Student: The target is a PilZ domain-containing protein from a Deltaproteobacteria bacterium, and the stretch shown may be one domain of it. Target sequence: MRSQHLPEKRKFIRYQVKEKVFAALGEQFSRVGKIIDISLGGLAFDYVNEESGNNDLTRIDIFVTANGMHLSRIPCRKVYEQPITQGPDLDEDSETLNVKRCGVEFGNLSEDQVNQLKTLFDTRCHRLS
The binder is a 91-residue minibinder. Starting design: MSEEERERRRILLIILIALQKILRPFAEAVKNGKIPSKEARKLILDLIEFLEFFSKQLKKLLDKDFLKEIKEFVKKVEEVKENVRNFKENQ

Backbone model:
């Protein structure tokens, strides 16, 4: 007799941040912006980026200004980038003044990083369905 | 000063530089009469608050231990100046 009831955790619970939480992506923080949502598997943030260097986008930092919390050098990879600003003005300056959304997927998290993320979720975020 | 504190000071400086590289072009565009999107304006205001947070953190780092690091850096600069003088005399 076989039972196939096994809870599958295929996606992580996502949280919307309650207050201003910021992301800095890359070794030299070439993309800096405001986090929209976050989970144990990754995050999405909005940024204004004009100067993008040759960069290693395999680390991301998270900063919470309210209490000074800083999650440092979380391993990640970029999954997508897309514009979210629609301007009727299509001149040459739209890119420099536009907002883009970047989604990243986390790599292997240390125990400390997992604990810091859970603290962030419990204290600064609202669970999304 | 611990290695942790030194790394934190380095990170603070890098993020301040990164924020300046974002905020300077925005300021120039507004000065030149350009109108950024509503979304960009809101985000830039949030990034200015973020910058202010780091400016306060940097003020905390201006203590006697940080002044020691600056003094050591100045000593290294003087050594380089002497090496340049000796090279100039021999060349």
């Amino acid at each position: 007799m076989r039972s196939q009831h096994l809870p599958e955790k295929r996606k992580f619970i996502r949280y919307q941040v309650k207050e201003k939480v910021f992301a800095a992506l890359g070794e030299q923080f070439s993309r800096v912006g405001k986090i929209i949502d976050i989970s144990l598997g990754g995050l999405a943030f909005d940024y204004v980026n004009e100067e993008s260097g040759n960069n290693d986008l395999t680390r991301i930092d998270i900063f919470v200004t309210a209490n000074g919390m800083h999650l440092s050098r979380i391993p990640c990879r970029k999954v997508y980038e897309q514009p979210i600003t629609q301007g009727p003005d299509l001149d040459e300056d739209s890119e420099t003044l536009n907002v883009k959304r970047c989604g990243v997927e986390f790599g292997n998290l240390s125990e400390d990083q997992v604990n810091q993320l859970k603290t962030l979720f419990d204290t600064r975020c609202h669970r999304l369905s | 000063m611990s290695e942790e504190e030194r790394e934190r000071r380095r990170i603070l400086l890098i993020i301040l530089i990164a924020l300046q590289k974002i905020l300077r072009p925005f300021a120039e565009a507004v000065k030149n009469g350009k109108i950024p999107s509503k979304e960009a304006r809101k985000l830039i205001l949030d990034l200015i608050e973020f910058l202010e947070f780091f400016s306060k953190q940097l003020k905390k780092l201006l203590d006697k231990d940080f002044l020691k690091e600056i003094k050591e850096f100045v000593k290294k600069v003087e050594e380089v100046k002497e090496n340049v003088r000796n090279f100039k005399e021999n060349q």
What does the site look like?

Tutor: PilZ domains are best known as sensors of the bacterial messenger cyclic di-GMP. The site here is mostly greasy, with charge around it. Target F22, V32 and F63 lie on strands, F29 and L97 on loops, and charged residues such as K20, K34, D61 and R73 sit among them. The binder lays two helices across this surface. In helix 1, I14, I15 and A18 touch target F29, while F26 and A29 reach L97. In helix 2, L43, L47 and F50 cover hydrophobic ground, and D46 forms salt bridges with target K20 and K34. Everything we discuss, structures and outcomes alike, comes from a structural model: plausible, but not tested in any experiment.

Student: Step 1 brings two mutations to the starting design, A29→L in helix 1 and E49→D in helix 2. What happens?

Tutor: Predicted affinity falls, so the working design stays as it is. L29 still touches target L97, as A29 does. D49 keeps the salt bridge with target K20 but loses the packing against it, perhaps because its side chain is shorter. I11 also loses its contact with target F63. The two mutations come together, so neither can be blamed alone.

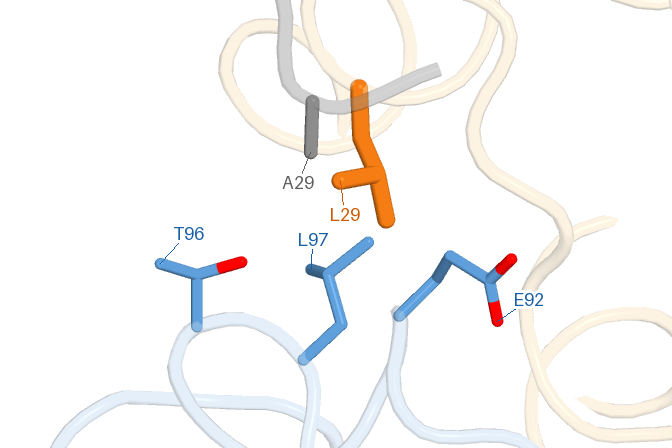
A29→L near target E92, T96 and L97, with the old side chain in gray, the new one in orange and the target's residues in blue. Only one of the repeated predictions is pictured each time, with dashes for its possible hydrogen bonds; the text counts only contacts that most of the models share.

Student: Step 2 is R10→E in helix 1, a full reversal of charge. Does it matter?

Tutor: Hardly: predicted affinity stays about level, and R10 is kept. Neither R10 nor E10 has a steady contact with the target. That probably explains why even a charge reversal counts for so little here.

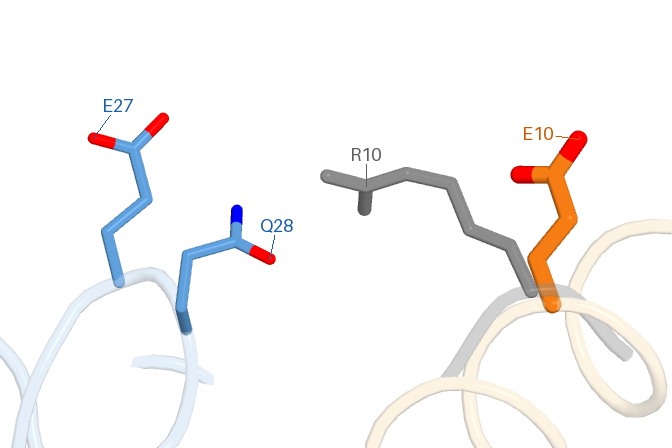
R10→E, with target E27 and Q28.

Student: Step 3 pairs I11→A with I15→L, both in helix 1. How does the pair do?

Tutor: The modelled interface improves, and both mutations enter the working design. I11 packs on target F63 and H70; the smaller A11 touches F29 instead. I15 packs on target F29 and V32, and L15 keeps both while adding F63. So F63 remains covered, now from position 15. A likely reading is that the two changes compensate for each other, but the step doesn't separate them.

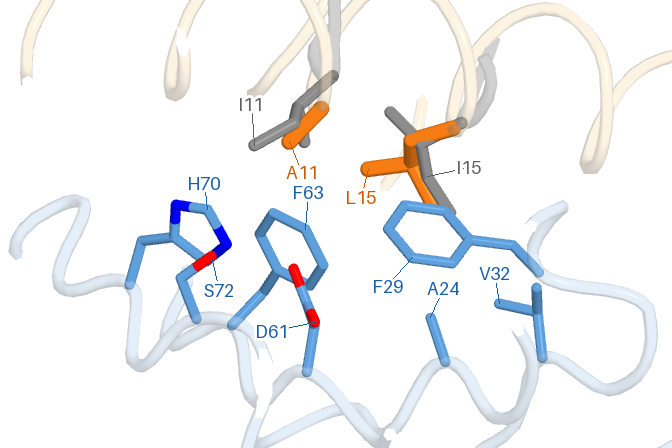
I11→A and I15→L, with target F29, V32, F63 and H70 among the residues drawn.

Student: Step 4 has F26→V in helix 1 and A40→K in helix 2. One side chain shrinks, the other grows and gains a charge.

Tutor: Predicted affinity is essentially unchanged, and the working design keeps F26 and A40. V26 still packs on target L97. A40 makes only marginal contact, whereas K40 hydrogen-bonds to target Q86 and to the backbone of L97, and packs on L97 and V99. Meanwhile K34 lets go of L97 and I44 of V48. The gains and losses may roughly cancel.

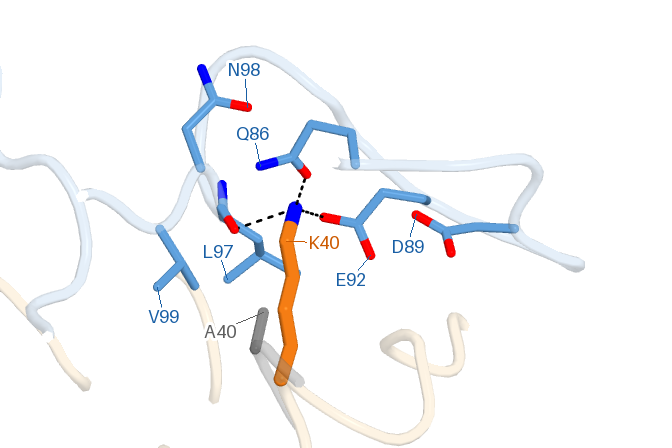
A40→K, with target Q86, L97 and V99 among the residues drawn.

Student: Step 5 is K34→R, in the loop between the helices. The charge is the same, but the group is larger.

Tutor: It makes no real difference to predicted binding, so K34 stays. K34 packs on target L97. R34 keeps that contact, adds S94 and forms a salt bridge with target D91. On paper that is a richer set of contacts, yet the prediction doesn't reward it, and the contacts don't say why.

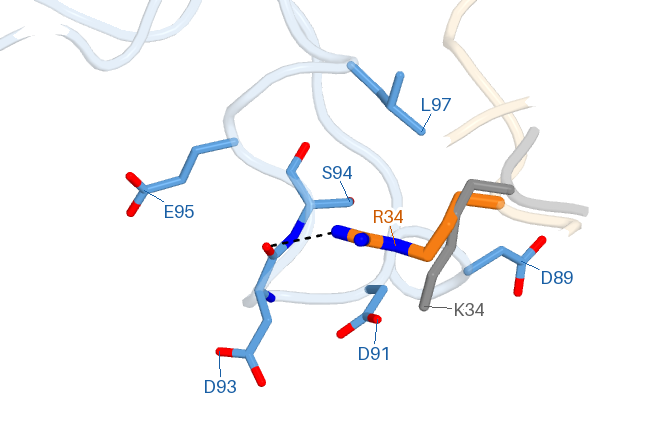
K34→R, with target D91, S94 and L97 among the residues drawn.

Student: Step 6 combines I14→V in helix 1 with K34→L in the loop. What does the model say?

Tutor: Predicted affinity holds steady, and neither mutation is adopted. V14 packs on target Q28 and F29 just as I14 does, which fits its similar greasy character. L34 gives up target L97 and only grazes S94. As a pair, they are tolerated.

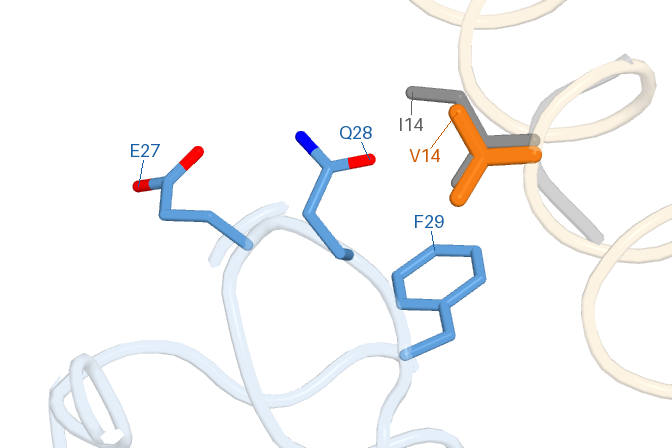
I14→V beside target E27, Q28 and F29.

Student: Step 7 is L16→V in helix 1, a slightly smaller hydrophobic residue.

Tutor: This one is predicted to strengthen binding, and V16 joins A11 and L15 in the working design. Oddly, position 16 has no steady target contact before or after. Elsewhere, F54 gains target V64 while L15 loses V32. Those shifts don't account for the improvement. An effect within the binder itself is possible, but the contacts can't show it.

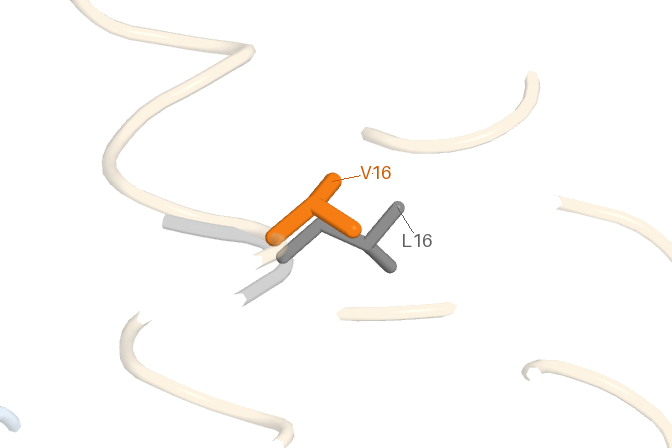
L16→V, with no target residue close enough to be drawn.

Student: Step 8 puts E7→K and I14→R together, both in helix 1.

Tutor: Predicted affinity drops, and E7 and I14 remain. E7 hydrogen-bonds to target S72 and packs on R73, though it also sits near the like-charged D61. K7 has no steady contact at all. R14 still packs on target Q28 and F29, and its side chain hydrogen-bonds to the backbone of E27. Placing a charge against greasy F29 may cost more than that bond returns, but E7→K could be responsible too.

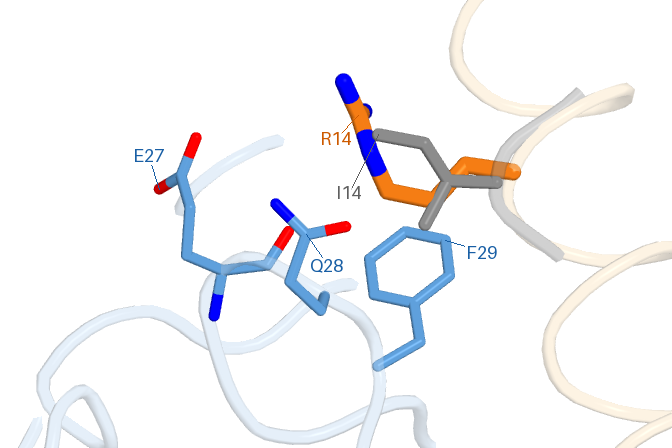
I14→R beside target E27, Q28 and F29.

Student: Step 9 has I14→R again, now with K34→R in the loop.

Tutor: The pair is predicted to weaken binding, so the working design is unchanged. R14 makes the same contacts as in step 8. R34 holds on to target L97 and gains a salt bridge with target E50. Since K34→R alone is neutral in step 5, on a slightly earlier working design, suspicion falls on I14→R, without proof.

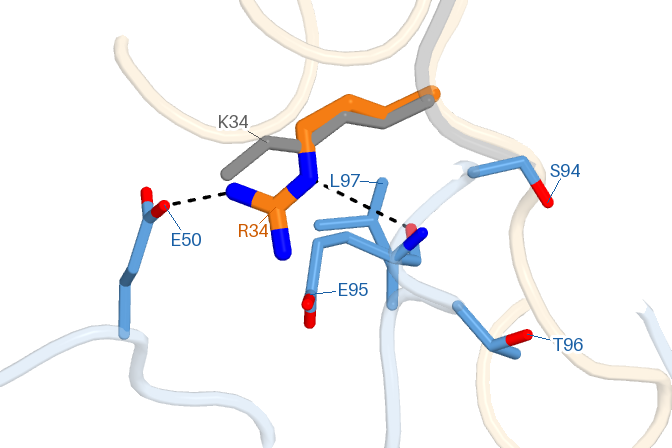
K34→R, with target E50 and L97 among the residues drawn.

Student: Step 10 is D46→E in helix 2. It has the same charge on a longer side chain.

Tutor: The prediction barely shifts, and D46 stays. Binder D46 packs on target K20, F22 and K34 and forms salt bridges with both lysines. E46 keeps F22 and the salt bridge with K34 but loses K20. Retaining the negative charge beside K34 is probably enough to hold the level.

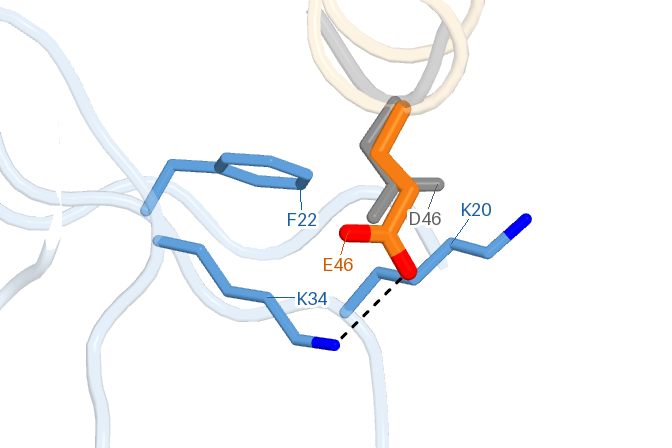
D46→E, with target K20, F22 and K34.

Student: Step 11 couples I14→R with K21→R, both in helix 1.

Tutor: The modelled interface deteriorates, and I14 and K21 are retained. R14 again packs on target Q28 and F29 and bonds to the backbone of E27. K21 uses its own backbone to hydrogen-bond to target N49; R21 instead uses its side chain to reach the backbone of F29. A11 also loses F29. The result fits the idea that a charge suits position 14 poorly, though K21→R may contribute.

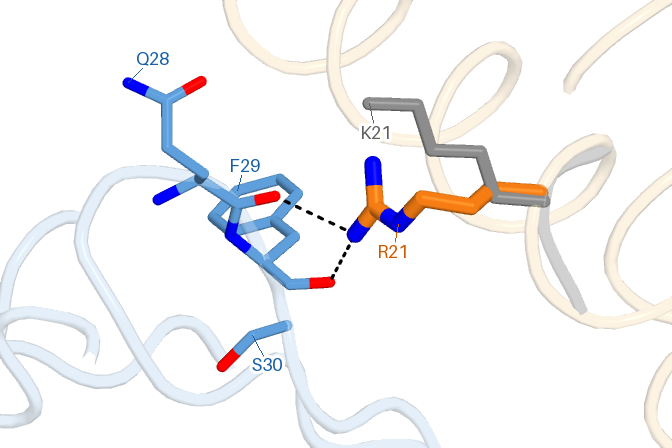
K21→R, with target Q28, F29 and S30.

Student: Step 12 is E39→Q in helix 2, which removes a charge but keeps the size.

Tutor: Predicted affinity stays put, and so does E39. E39 packs on target Q86 and hydrogen-bonds to it. Q39 gives that up and only brushes V99. Losing this contact appears to cost little, perhaps because a single polar bond adds little here.

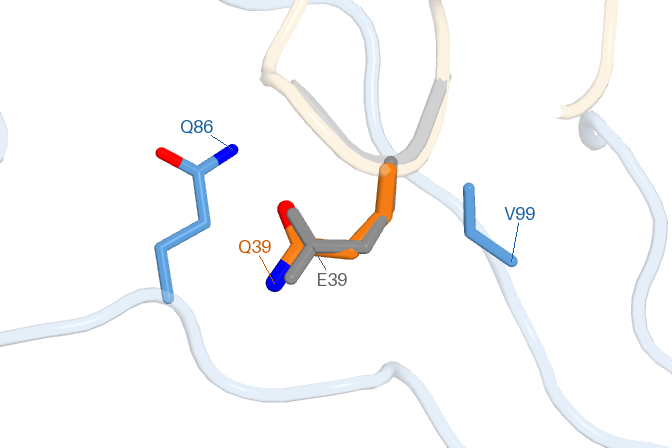
E39→Q, with target Q86 and V99.

Student: Step 13 has K38→H and F53→T, both in helix 2.

Tutor: Predicted binding suffers, and the working design keeps K38 and F53. Position 38 has no steady contact either way. F53 packs on target T65 and G68; the smaller T53 holds only T65. Nearby, F50 loses V32 and T65, and F54 loses V64. Trading a large aromatic for a small polar residue probably thins the greasy contact, although K38→H isn't ruled out.

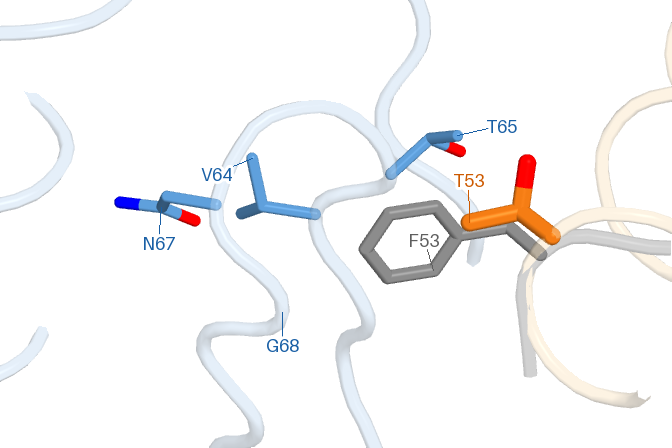
F53→T, with target V64, T65, N67 and G68.

Student: Step 14 trims two aromatics in helix 2, F50→L and F54→T.

Tutor: Predicted affinity is much the same, and both phenylalanines remain. F50 packs on target F22, V32, F63 and T65, while L50 keeps only F22. F54 touches F63, V64, T65 and G68, and T54 has no steady contact. L15 does regain V32, but L19 loses it. So much lost contact would suggest a penalty, and the contacts don't explain why none appears.

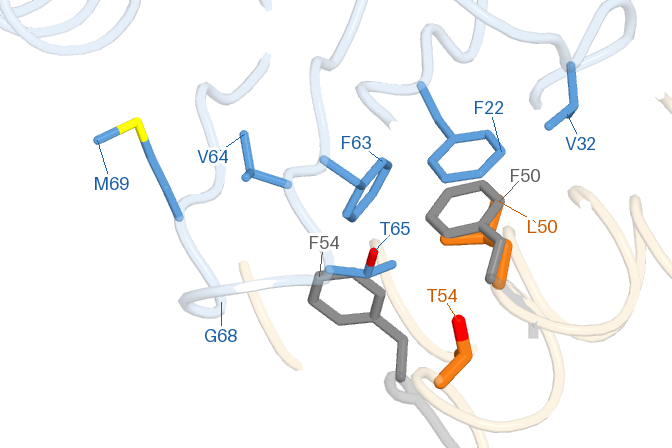
F50→L and F54→T, with target F22, V32, F63 and T65 among the residues drawn.

Student: Step 15 pairs V30→L in helix 1 with F50→P in helix 2.

Tutor: The pair is predicted to diminish binding, and it is not carried forward. V30 only grazes target L97, and L30 has no steady contact. P50 keeps F22 and T65 but loses V32 and F63. Proline fits badly inside a helix, so F50→P is the likelier culprit, though the two aren't tested apart.

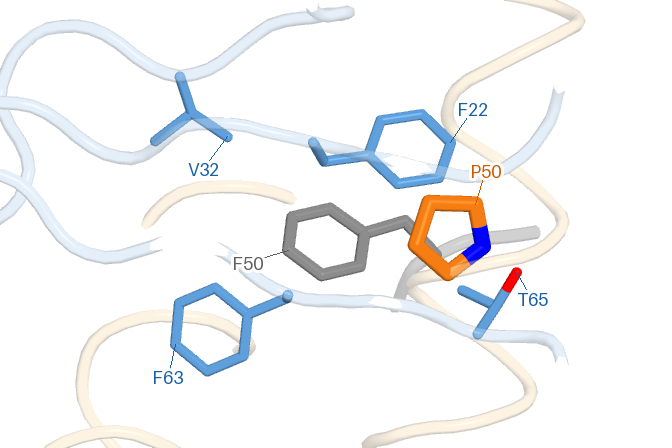
F50→P, with target F22, V32, F63 and T65.

Student: Step 16 has P36→F in the loop and F50→L in helix 2.

Tutor: Nothing much changes in predicted affinity, and P36 and F50 stay. P36 packs on target L97, but F36 has no steady contact, and A29 and K34 let go of L97 as well. L50 keeps F22 and T65. Leucine's greasy character may help it stand in for phenylalanine at position 50, as step 14 also hints.

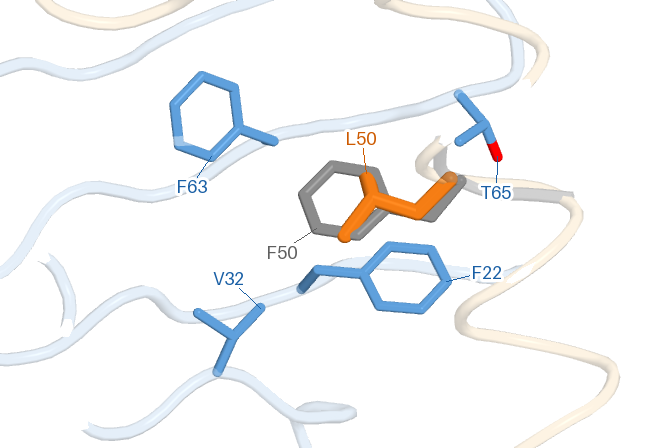
F50→L, with target F22, V32, F63 and T65.

Student: Step 17 is L47→F in helix 2, one greasy residue for a bigger one.

Tutor: Predicted affinity falls sharply, and L47 is kept. L47 packs on target F22. F47 touches F22, V32 and G33, so it gains contact and still does far worse. Around it, L19 and F50 lose V32, and E7 loses R73. The larger ring may simply be too big for this spot and push its neighbours aside.

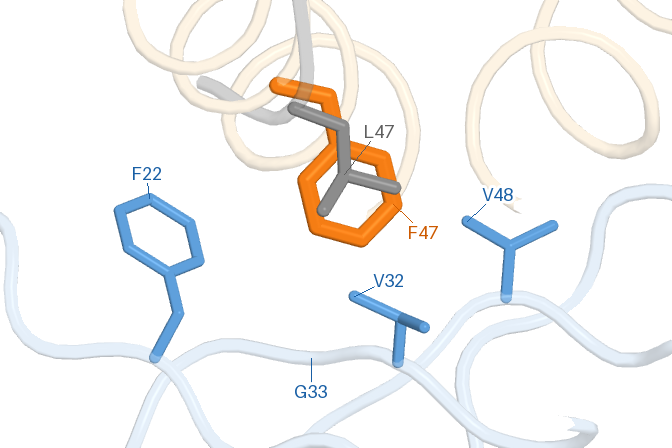
L47→F, with target F22, V32, G33 and V48.

Student: Step 18 combines A29→V in helix 1 with L43→G in helix 2.

Tutor: The modelled interface deteriorates badly, and the working design is left alone. V29 still packs on target L97. L43 packs on target D46, Y47, V48 and V99, whereas G43 barely meets V48. Glycine has no side chain to fill that space, so L43→G probably does much of the harm, but the pairing leaves some doubt.

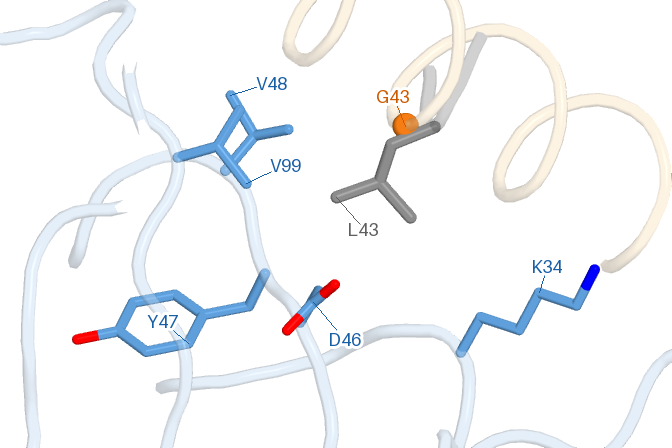
L43→G, with target K34, D46, Y47, V48 and V99.

Student: So which design comes out best overall?

Tutor: The one from step 7, which carries I11→A, I15→L and L16→V. It is predicted to bind better than the starting design, with a confidently modelled interface. Its sequence: MSEEERERRRALLILVIALQKILRPFAEAVKNGKIPSKEARKLILDLIEFLEFFSKQLKKLLDKDFLKEIKEFVKKVEEVKENVRNFKENQ

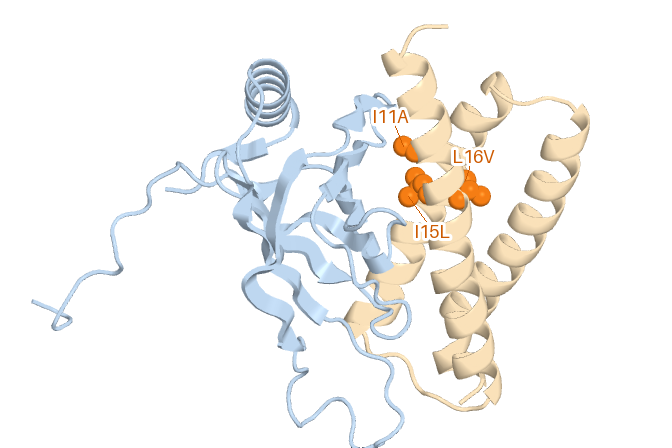
The whole final complex, with the target in pale blue, the binder in pale orange, and the side chains that differ from the start as orange spheres.

Student: What does this target want from a binder?

Tutor: The predictions favor greasy side chains of the right size, with acids placed beside the target's lysines. In helix 2, keep leucine at 47, against target F22: phenylalanine there, tested alone, is sharply worse. Leucine at 43 covers target Y47, V48 and V99, and glycine is best avoided, though its large loss is shared with A29→V. Position 50 wants a hydrophobic residue. Leucine is tolerated in two pairs, while proline appears in a losing one. F53 looks worth keeping with similar caution, whereas F54 seems less critical. An acid at 46 suits target K20 and K34, and either aspartate or glutamate serves.

In helix 1, position 14 faces target F29 and favors isoleucine or valine. Arginine there sits in three losing pairs, so it is a poor bet, if not a proven fault. Alanine at 11 with leucine at 15 works as a pair, and valine at 16 helps for reasons the contacts don't reveal. Alanine at 29 is the safe choice beside target L97, since both replacements come in losing pairs. Positions 10, 34 and 39 are forgiving. The wider lesson is that added contacts don't guarantee stronger predicted binding: F47 gains them and fares far worse, while R34 gains a salt bridge and changes nothing.